# Editing a minibinder against a HEPN domain protein

The starting design is a helical minibinder of 79 residues with no reliably predicted position on its target, a HEPN domain-containing protein from Bacillota. All structures and binding outcomes here are computer predictions, not measurements.

Target sequence: MLPENRQALMRYRLSMAKERLDSSKLLLEHASYKDSIGRSYYAMFTAVRAILALDGVDFKKHAGVISYFQREYVKTKIFDVKYSKYLSQAFQIRNNTDYADFFVVSEGEAEEQYERAQDFYKAIARYLIERNTES

Starting design: HLTLDEMMDIAASDLRQLAEQQGIDLDESTIRRIVSQARKIFEIMAAADGDDDDDAMSVEEQVEEIRGFARQLLRELRQ

Modelled complex:
Amino acid sequence: MLPENRQALMRYRLSMAKERLDSSKLLLEHASYKDSIGRSYYAMFTAVRAILALDGVDFKKHAGVISYFQREYVKTKIFDVKYSKYLSQAFQIRNNTDYADFFVVSEGEAEEQYERAQDFYKAIARYLIERNTES
Amino acid sequence: HLTLDEMMDIAASDLRQLAEQQGIDLDESTIRRIVSQARKIFEIMAAADGDDDDDAMSVEEQVEEIRGFARQLLRELRQ
Repeated sequence: MLPENRQALMRYRLSMAKERLDSSKLLLEHASYKDSIGRSYYAMFTAVRAILALDGVDFKKHAGVISYFQREYVKTKIFDVKYSKYLSQAFQIRNNTDYADFFVVSEGEAEEQYERAQDFYKAIARYLIERNTES
Repeated sequence: HLTLDEMMDIAASDLRQLAEQQGIDLDESTIRRIVSQARKIFEIMAAADGDDDDDAMSVEEQVEEIRGFARQLLRELRQ
């Protein structure tokens, strides 16, 4: 893929991450807590895929994306270890809520996931801005 | 279920329609180039062996991303 196309894909994915983050907040405000949690996860997941776009890699499975981020960006201390925990725990919650019709999700749980996703998104966006301005 | 070629055809059709709506004169070679570049990203996902693989990205997610990426490339070509 040409470098300008990697940049375009990164910008698209980052914009989608922001849209998912905004959707999470709106769903939270309307007491749609399970859906809000899902959007918070997808905001973080998509923000990571914006980094992957610049690296020219992709993965079919969610676990591949998460493992790549942990190995290449958290173990290397580009991002704080808390962001590895945010992403992996959000993925686990998403898996549980997708398959548990009887699970009740509280407002507090949805709010915490939204706040983590917001922090995560801002960290990734700052990194991507700094990485792009050096070109 | 959609093959990668069918997803690329959908993306090309959407891109062509968007260009017409915006009054952009876009030739088929440019459309094919844009869609071909998007194809590389999604070749693994288009294998879609996730019949029961709940960890894999869904077909709907893949189609949405291919279309969105193609539209982003069109916006940047207009510069």

Each step edits the running best, initially the starting design. Residues belong to the binder unless marked as the target's.

## The loop between helices 2 and 3

Problem 1. D55L+M57Q+E65Q changes two loop residues and one in helix 3, none with dependable contacts. What happens?

Solution. Computed binding goes down, so the starting design stays. The variant also lacks a settled position, leaving no contacts to explain the drop.

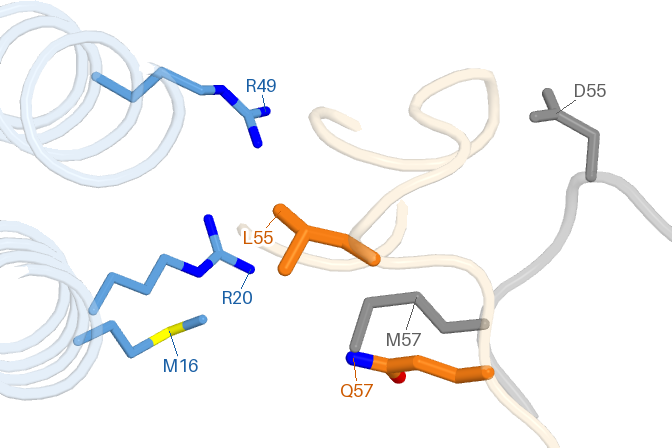
D55L+M57Q near target M16, R20 and R49, with the old binder overlaid on the new pose (old side chains gray, new orange, target blue). Dashes in these pictures mark polar contacts in a single prediction; only those that persist from model to model count as bonds in the text.

Problem 2. R33S+A47F+M57I changes helix 2 and the loop, again with no contacts to go on. How does it fare?

Solution. The step is predicted to be helpful and becomes the running best. The binder now docks, with I57 against target F45 and K60 and a backbone hydrogen bond to that lysine. S33 and F47 make no consistent contact, which suggests isoleucine supplies a hydrophobic anchor, though its effect is not isolated.

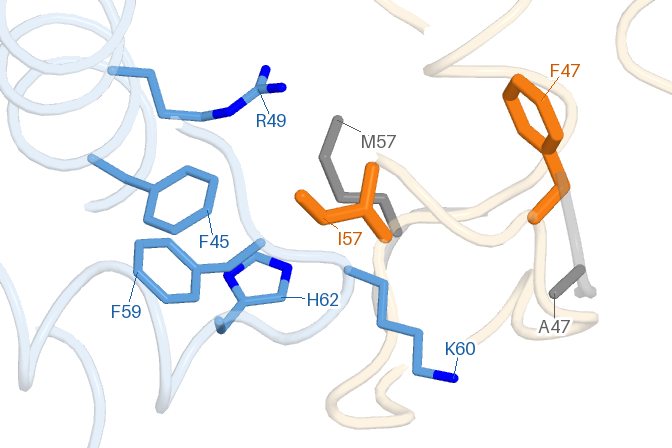
M57I+A47F near target F45, F59 and K60.

Problem 3. A46 grazes target K60, I57 rests on target F45 and K60, and E61 brushes target Y42. What does A46E+I57V+E61D do?

Solution. Computed binding goes down, and the edits are dropped. The docking becomes uncertain, perhaps because valine and aspartate each reach less far than the residues they replace.

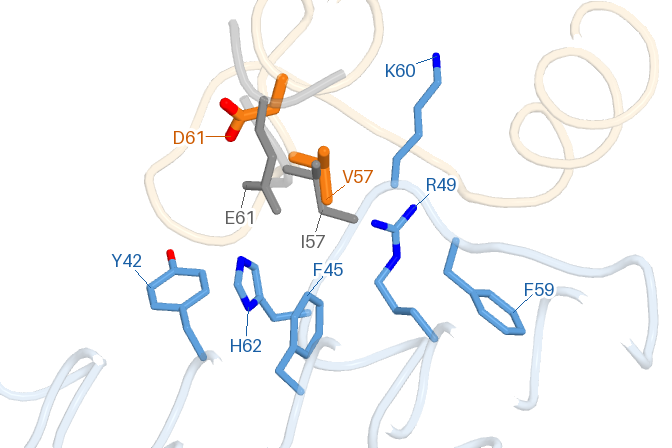
I57V+E61D near target Y42, F45 and K60.

## The faces of the helices

Problem 4. F42 lies against target L9, E64 grazes target Y12, and E76 meets target A8 while salt-bridging target R11. What follows from F42E+E64R+E76Y?

Solution. This step is predicted to be very harmful and is discarded. No dependable placement remains. Putting charge beside a leucine and removing an arginine's acidic partner are both plausible costs.

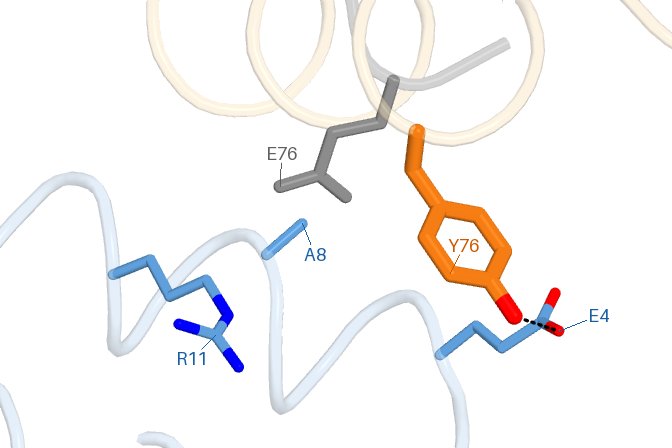
E76Y near target E4, A8 and R11.

Problem 5. Q37 touches and hydrogen-bonds to target N5, while loop residue D53 has no regular partner. How does Q37Y+D53K compare?

Solution. Computed binding goes down, so the running best stands. The variant's position is unclear; a bulky tyrosine may be unable to reproduce glutamine's hydrogen bond.

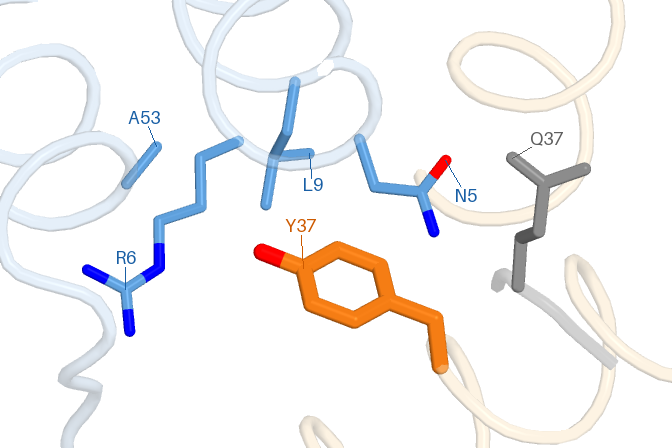
Q37Y near target N5, R6 and L9.

Problem 6. M45 contacts target D58, F69 covers target N5, A8 and L9, and Q72 meets target A8 and Y12. What about M45Q+F69Y+Q72E?

Solution. Computed binding goes down sharply, and the edits are set aside. The binder no longer docks reliably. Each edit adds polarity, which may make these side chains harder to bury.

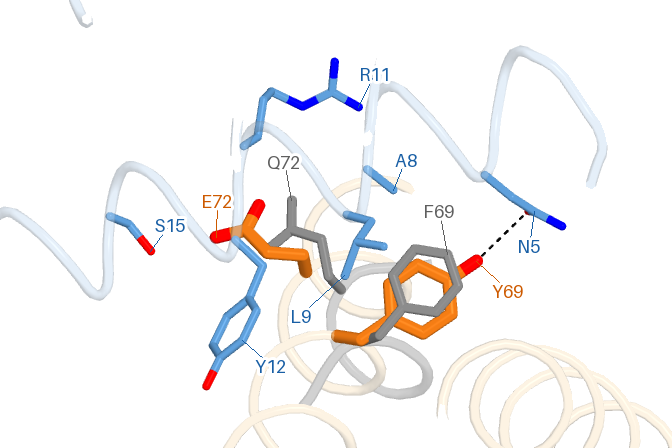
F69Y+Q72E near target A8, L9 and Y12.

Problem 7. Q37A+I57V alters the hydrogen-bond partner of target N5 and the side chain against target F45 and K60. Which way does the prediction move?

Solution. The pair is predicted to be very harmful and is not kept. The placement is unresolved. Alanine has no hydrogen-bonding side chain and valine fills less space, so either could contribute.

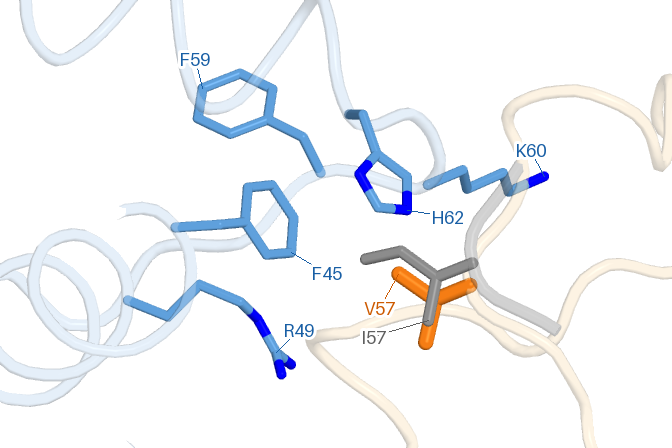
I57V near target F45 and K60.

Problem 8. E64 lightly contacts target Y12, and L73 skims target N5 and A8. What comes of E64L+L73V?

Solution. Computed binding goes down, leaving the running best unchanged. The docking turns uncertain, which such faint earlier contacts do not explain.

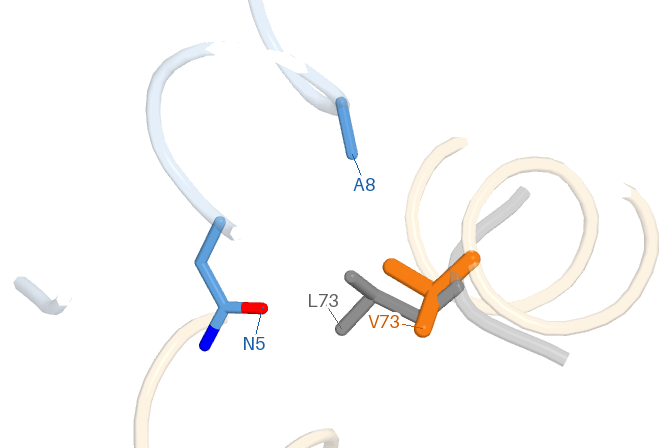
L73V near target N5 and A8.

Problem 9. I44 brushes target G56 and D58. E65 leans on target Y12 and salt-bridges target R13 and R49, close to the negative target D58. What does I44S+E65D do?

Solution. Computed binding goes up, and both edits carry forward. S44 has no lasting contact, while D65 keeps the bridges without touching target Y12 or crowding target D58. Elsewhere, E61 gains salt bridges to target R20 and R49, I57 reaches target K61, and D55 stops packing against target H62. The shorter acid may ease repulsion, although the edits are not tested separately.

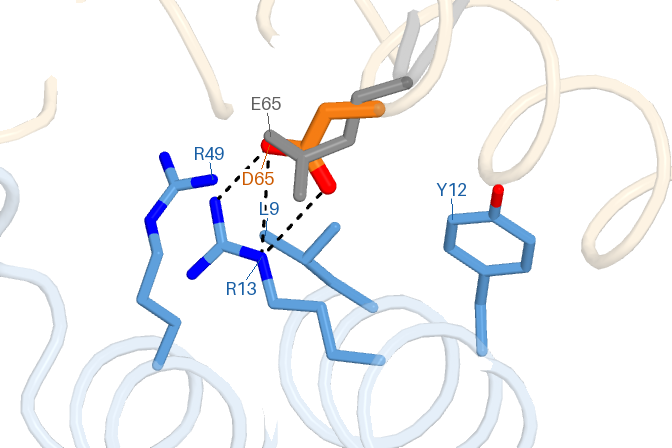
E65D near target Y12, R13 and R49.

Problem 10. M45 now lies across target L9, G56, V57 and D58, D49 grazes target F59 and K60, and F69 covers target N5, A8 and L9. How does M45I+D49Q+F69L fare?

Solution. It is predicted to be very harmful and is dropped. No clear docking emerges. Both replacements at 45 and 69 are hydrophobic, so shape may matter there as well as polarity.

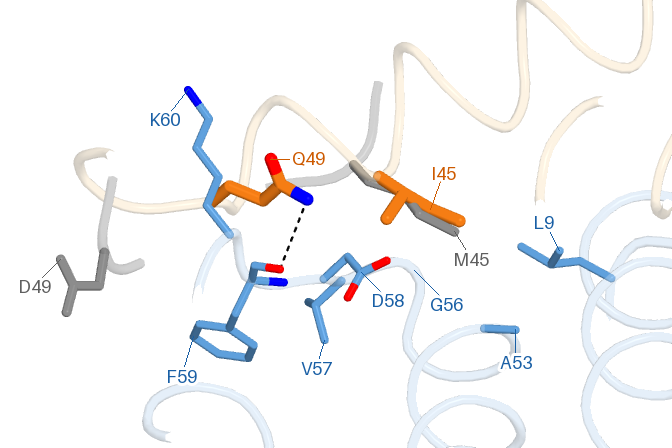
M45I+D49Q near target L9, D58, F59 and K60.

Problem 11. D65 pairs with target R13 and R49, and Q72 sits against target A8 and Y12. What happens with D65H+Q72K?

Solution. Computed binding goes down steeply, and the running best holds. The variant cannot be placed reliably. Removing an acid and adding a base probably suits this arginine-rich surface poorly.

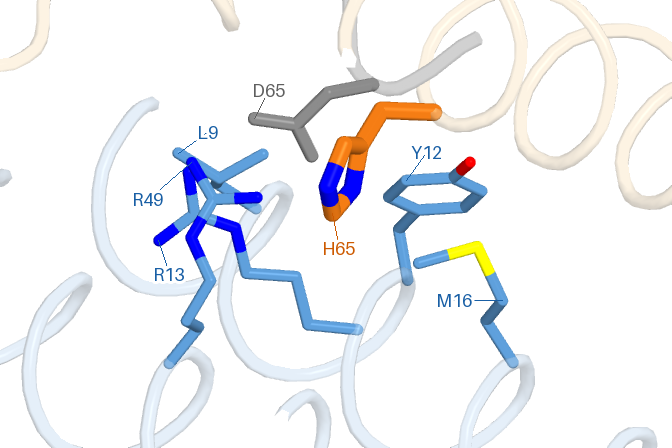
D65H near target R13 and R49.

## The loop and its flanking helices

Problem 12. D49 skims target F59 and K60, A56 brushes target K60, K61 and H62, and I57 nestles against target F45, K60 and K61. What does D49Y+A56G+I57L do?

Solution. The step is predicted to be very harmful and is rejected. Y49 and G56 make only light contact. L57 retains target F45 and the backbone bond but loses packing against both lysines, and E61 loses its salt bridges. Leucine's different branching may seat the loop less well.

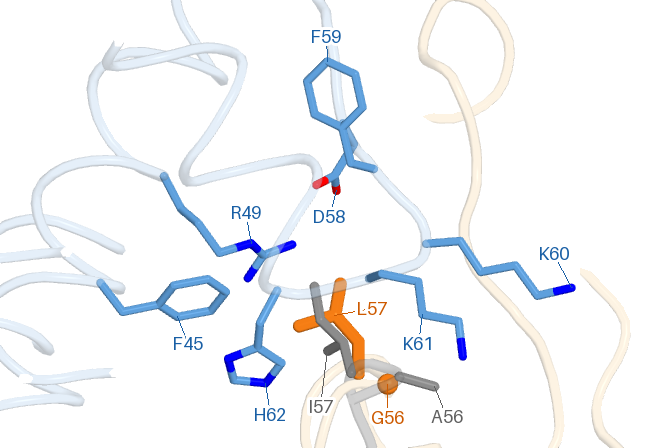
I57L+A56G near target F45, K60 and K61.

Problem 13. Q37 hydrogen-bonds to target N5, D53 now salt-bridges target K61, and G68 just reaches target Y12. How does Q37H+D53Y+G68L compare?

Solution. Computed binding goes down a long way, so nothing carries forward. The binder's position becomes doubtful. Tyrosine cannot keep the salt bridge, and leucine may crowd target Y12.

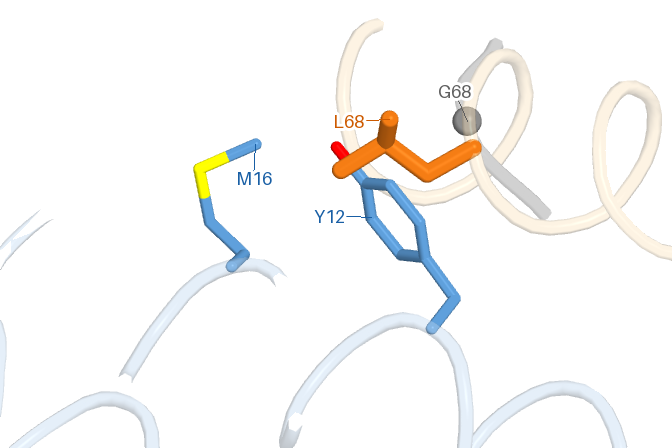
G68L near target Y12 and M16, with the variant overlaid on the earlier design's pose.

Problem 14. D55 rests on target K61 and hydrogen-bonds to the backbone of target H62 and A63, while I57 contacts target F45, K60 and K61. What about D55E+I57S?

Solution. The pair is predicted to be strongly harmful and is discarded. No trustworthy docking survives. Serine may leave the hydrophobic site underfilled, and the longer acid may misalign a hydrogen bond.

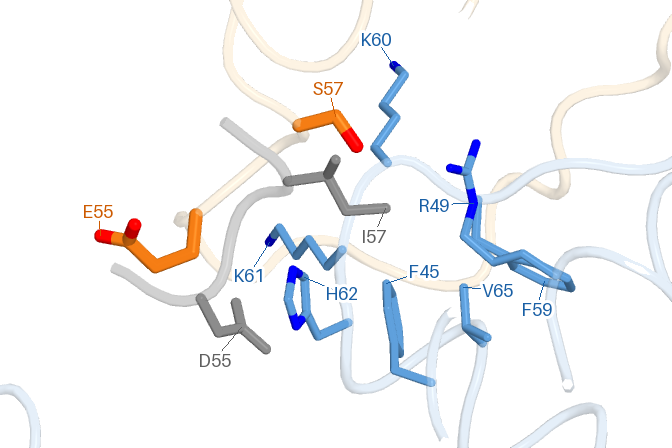
I57S+D55E near target F45, K60, K61 and H62.

Problem 15. F47 now lies along target D58, F59 and K60, and Q72 meets target A8 and Y12. What follows from F47L+Q72H?

Solution. Computed binding goes down, and the running best stays. Both new residues keep the same partners, but Q37 loses its hydrogen bond, F69 trades target N5 for target Y12, and E76 leaves target A8. A shift along the helices may be responsible.

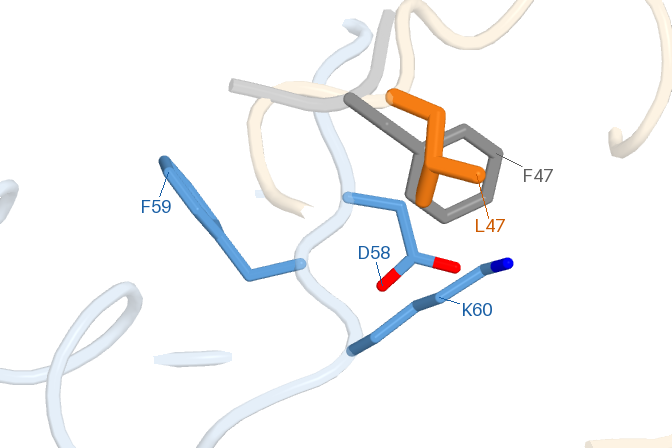
F47L near target D58, F59 and K60.

Problem 16. D27 and D51 have no regular partners, while I57 sits against target F45, K60 and K61. What does D27S+D51P+I57M do?

Solution. It is predicted to be harmful and is not kept. M57 exchanges target K61 for target R49, the P51 backbone hydrogen-bonds to target K61, and D49 and D55 gain contacts. However, F42 leaves target L9 and E61 loses its salt bridges, which may outweigh the loop's gains.

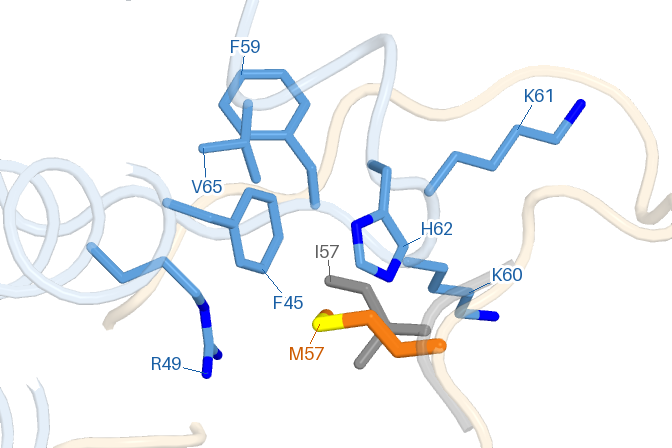
I57M near target F45, R49, K60 and K61.

Problem 17. I41 contacts target N5 and R6, A46 shares a backbone hydrogen bond with target D58, and G50 has no consistent partner. How does I41V+A46G+G50W fare?

Solution. Computed binding goes up sharply, making this the running best. V41 meets target L2 and N5, G46 makes no lasting contact, and W50 only grazes target K60. H1 now touches target K60, and S44 touches target L2 and hydrogen-bonds to target R6. A smaller side chain and a flexible glycine may let helix 2 settle better, but no single edit can take the credit.

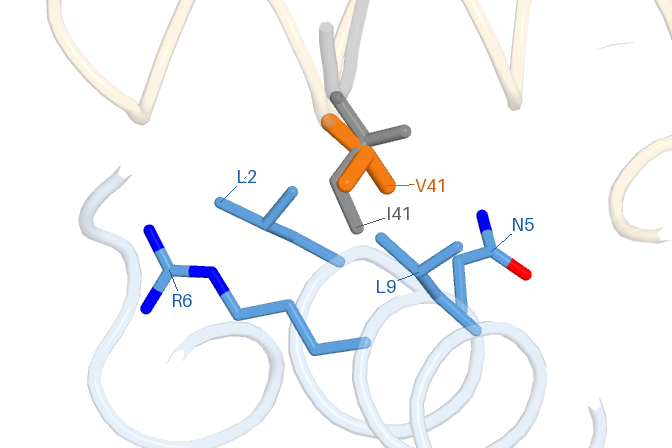
I41V near target L2, N5 and R6.

## The whole interface

The overall best design carries R33S+A47F+M57I, I44S+E65D and I41V+A46G+G50W. Its computed binding is far above the starting design's, and its interface is predicted with confidence.

Final design: HLTLDEMMDIAASDLRQLAEQQGIDLDESTIRSIVSQARKVFESMGFADWDDDDDAISVEEQVEDIRGFARQLLRELRQ

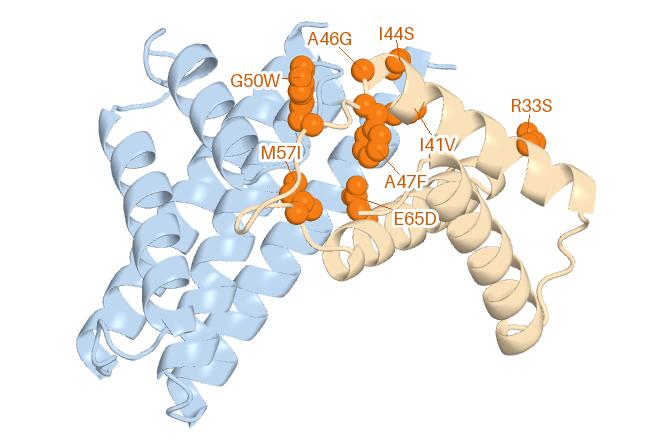
The final complex, with the target pale blue, the binder pale orange and side chains that differ from the start as orange spheres.

Because every step combines edits, preferences at single positions are inferences. In the loop, the predictions favor isoleucine at 57, fitted against target F45, K60 and K61. Aspartates at 53 and 55 support it, pairing with target K61 and hydrogen-bonding to the neighbouring target backbone.

On helix 3, they favor acids facing arginines: E61, E64 and D65 toward the cluster of target R13, R20 and R49, and E76 toward target R11. Aromatic F69, neutral Q72 and hydrophobic L73 cover the target helix around A8. On helix 2, they favor an amide at 37 for target N5, compact V41 and S44 beside target L2, and flexible M45 along target G56 to D58.

The predictions argue against replacing I57, even with a similar hydrophobic residue, removing the interface acids, changing the shape or polarity of M45, F69 and Q72, or adding bulk at G68.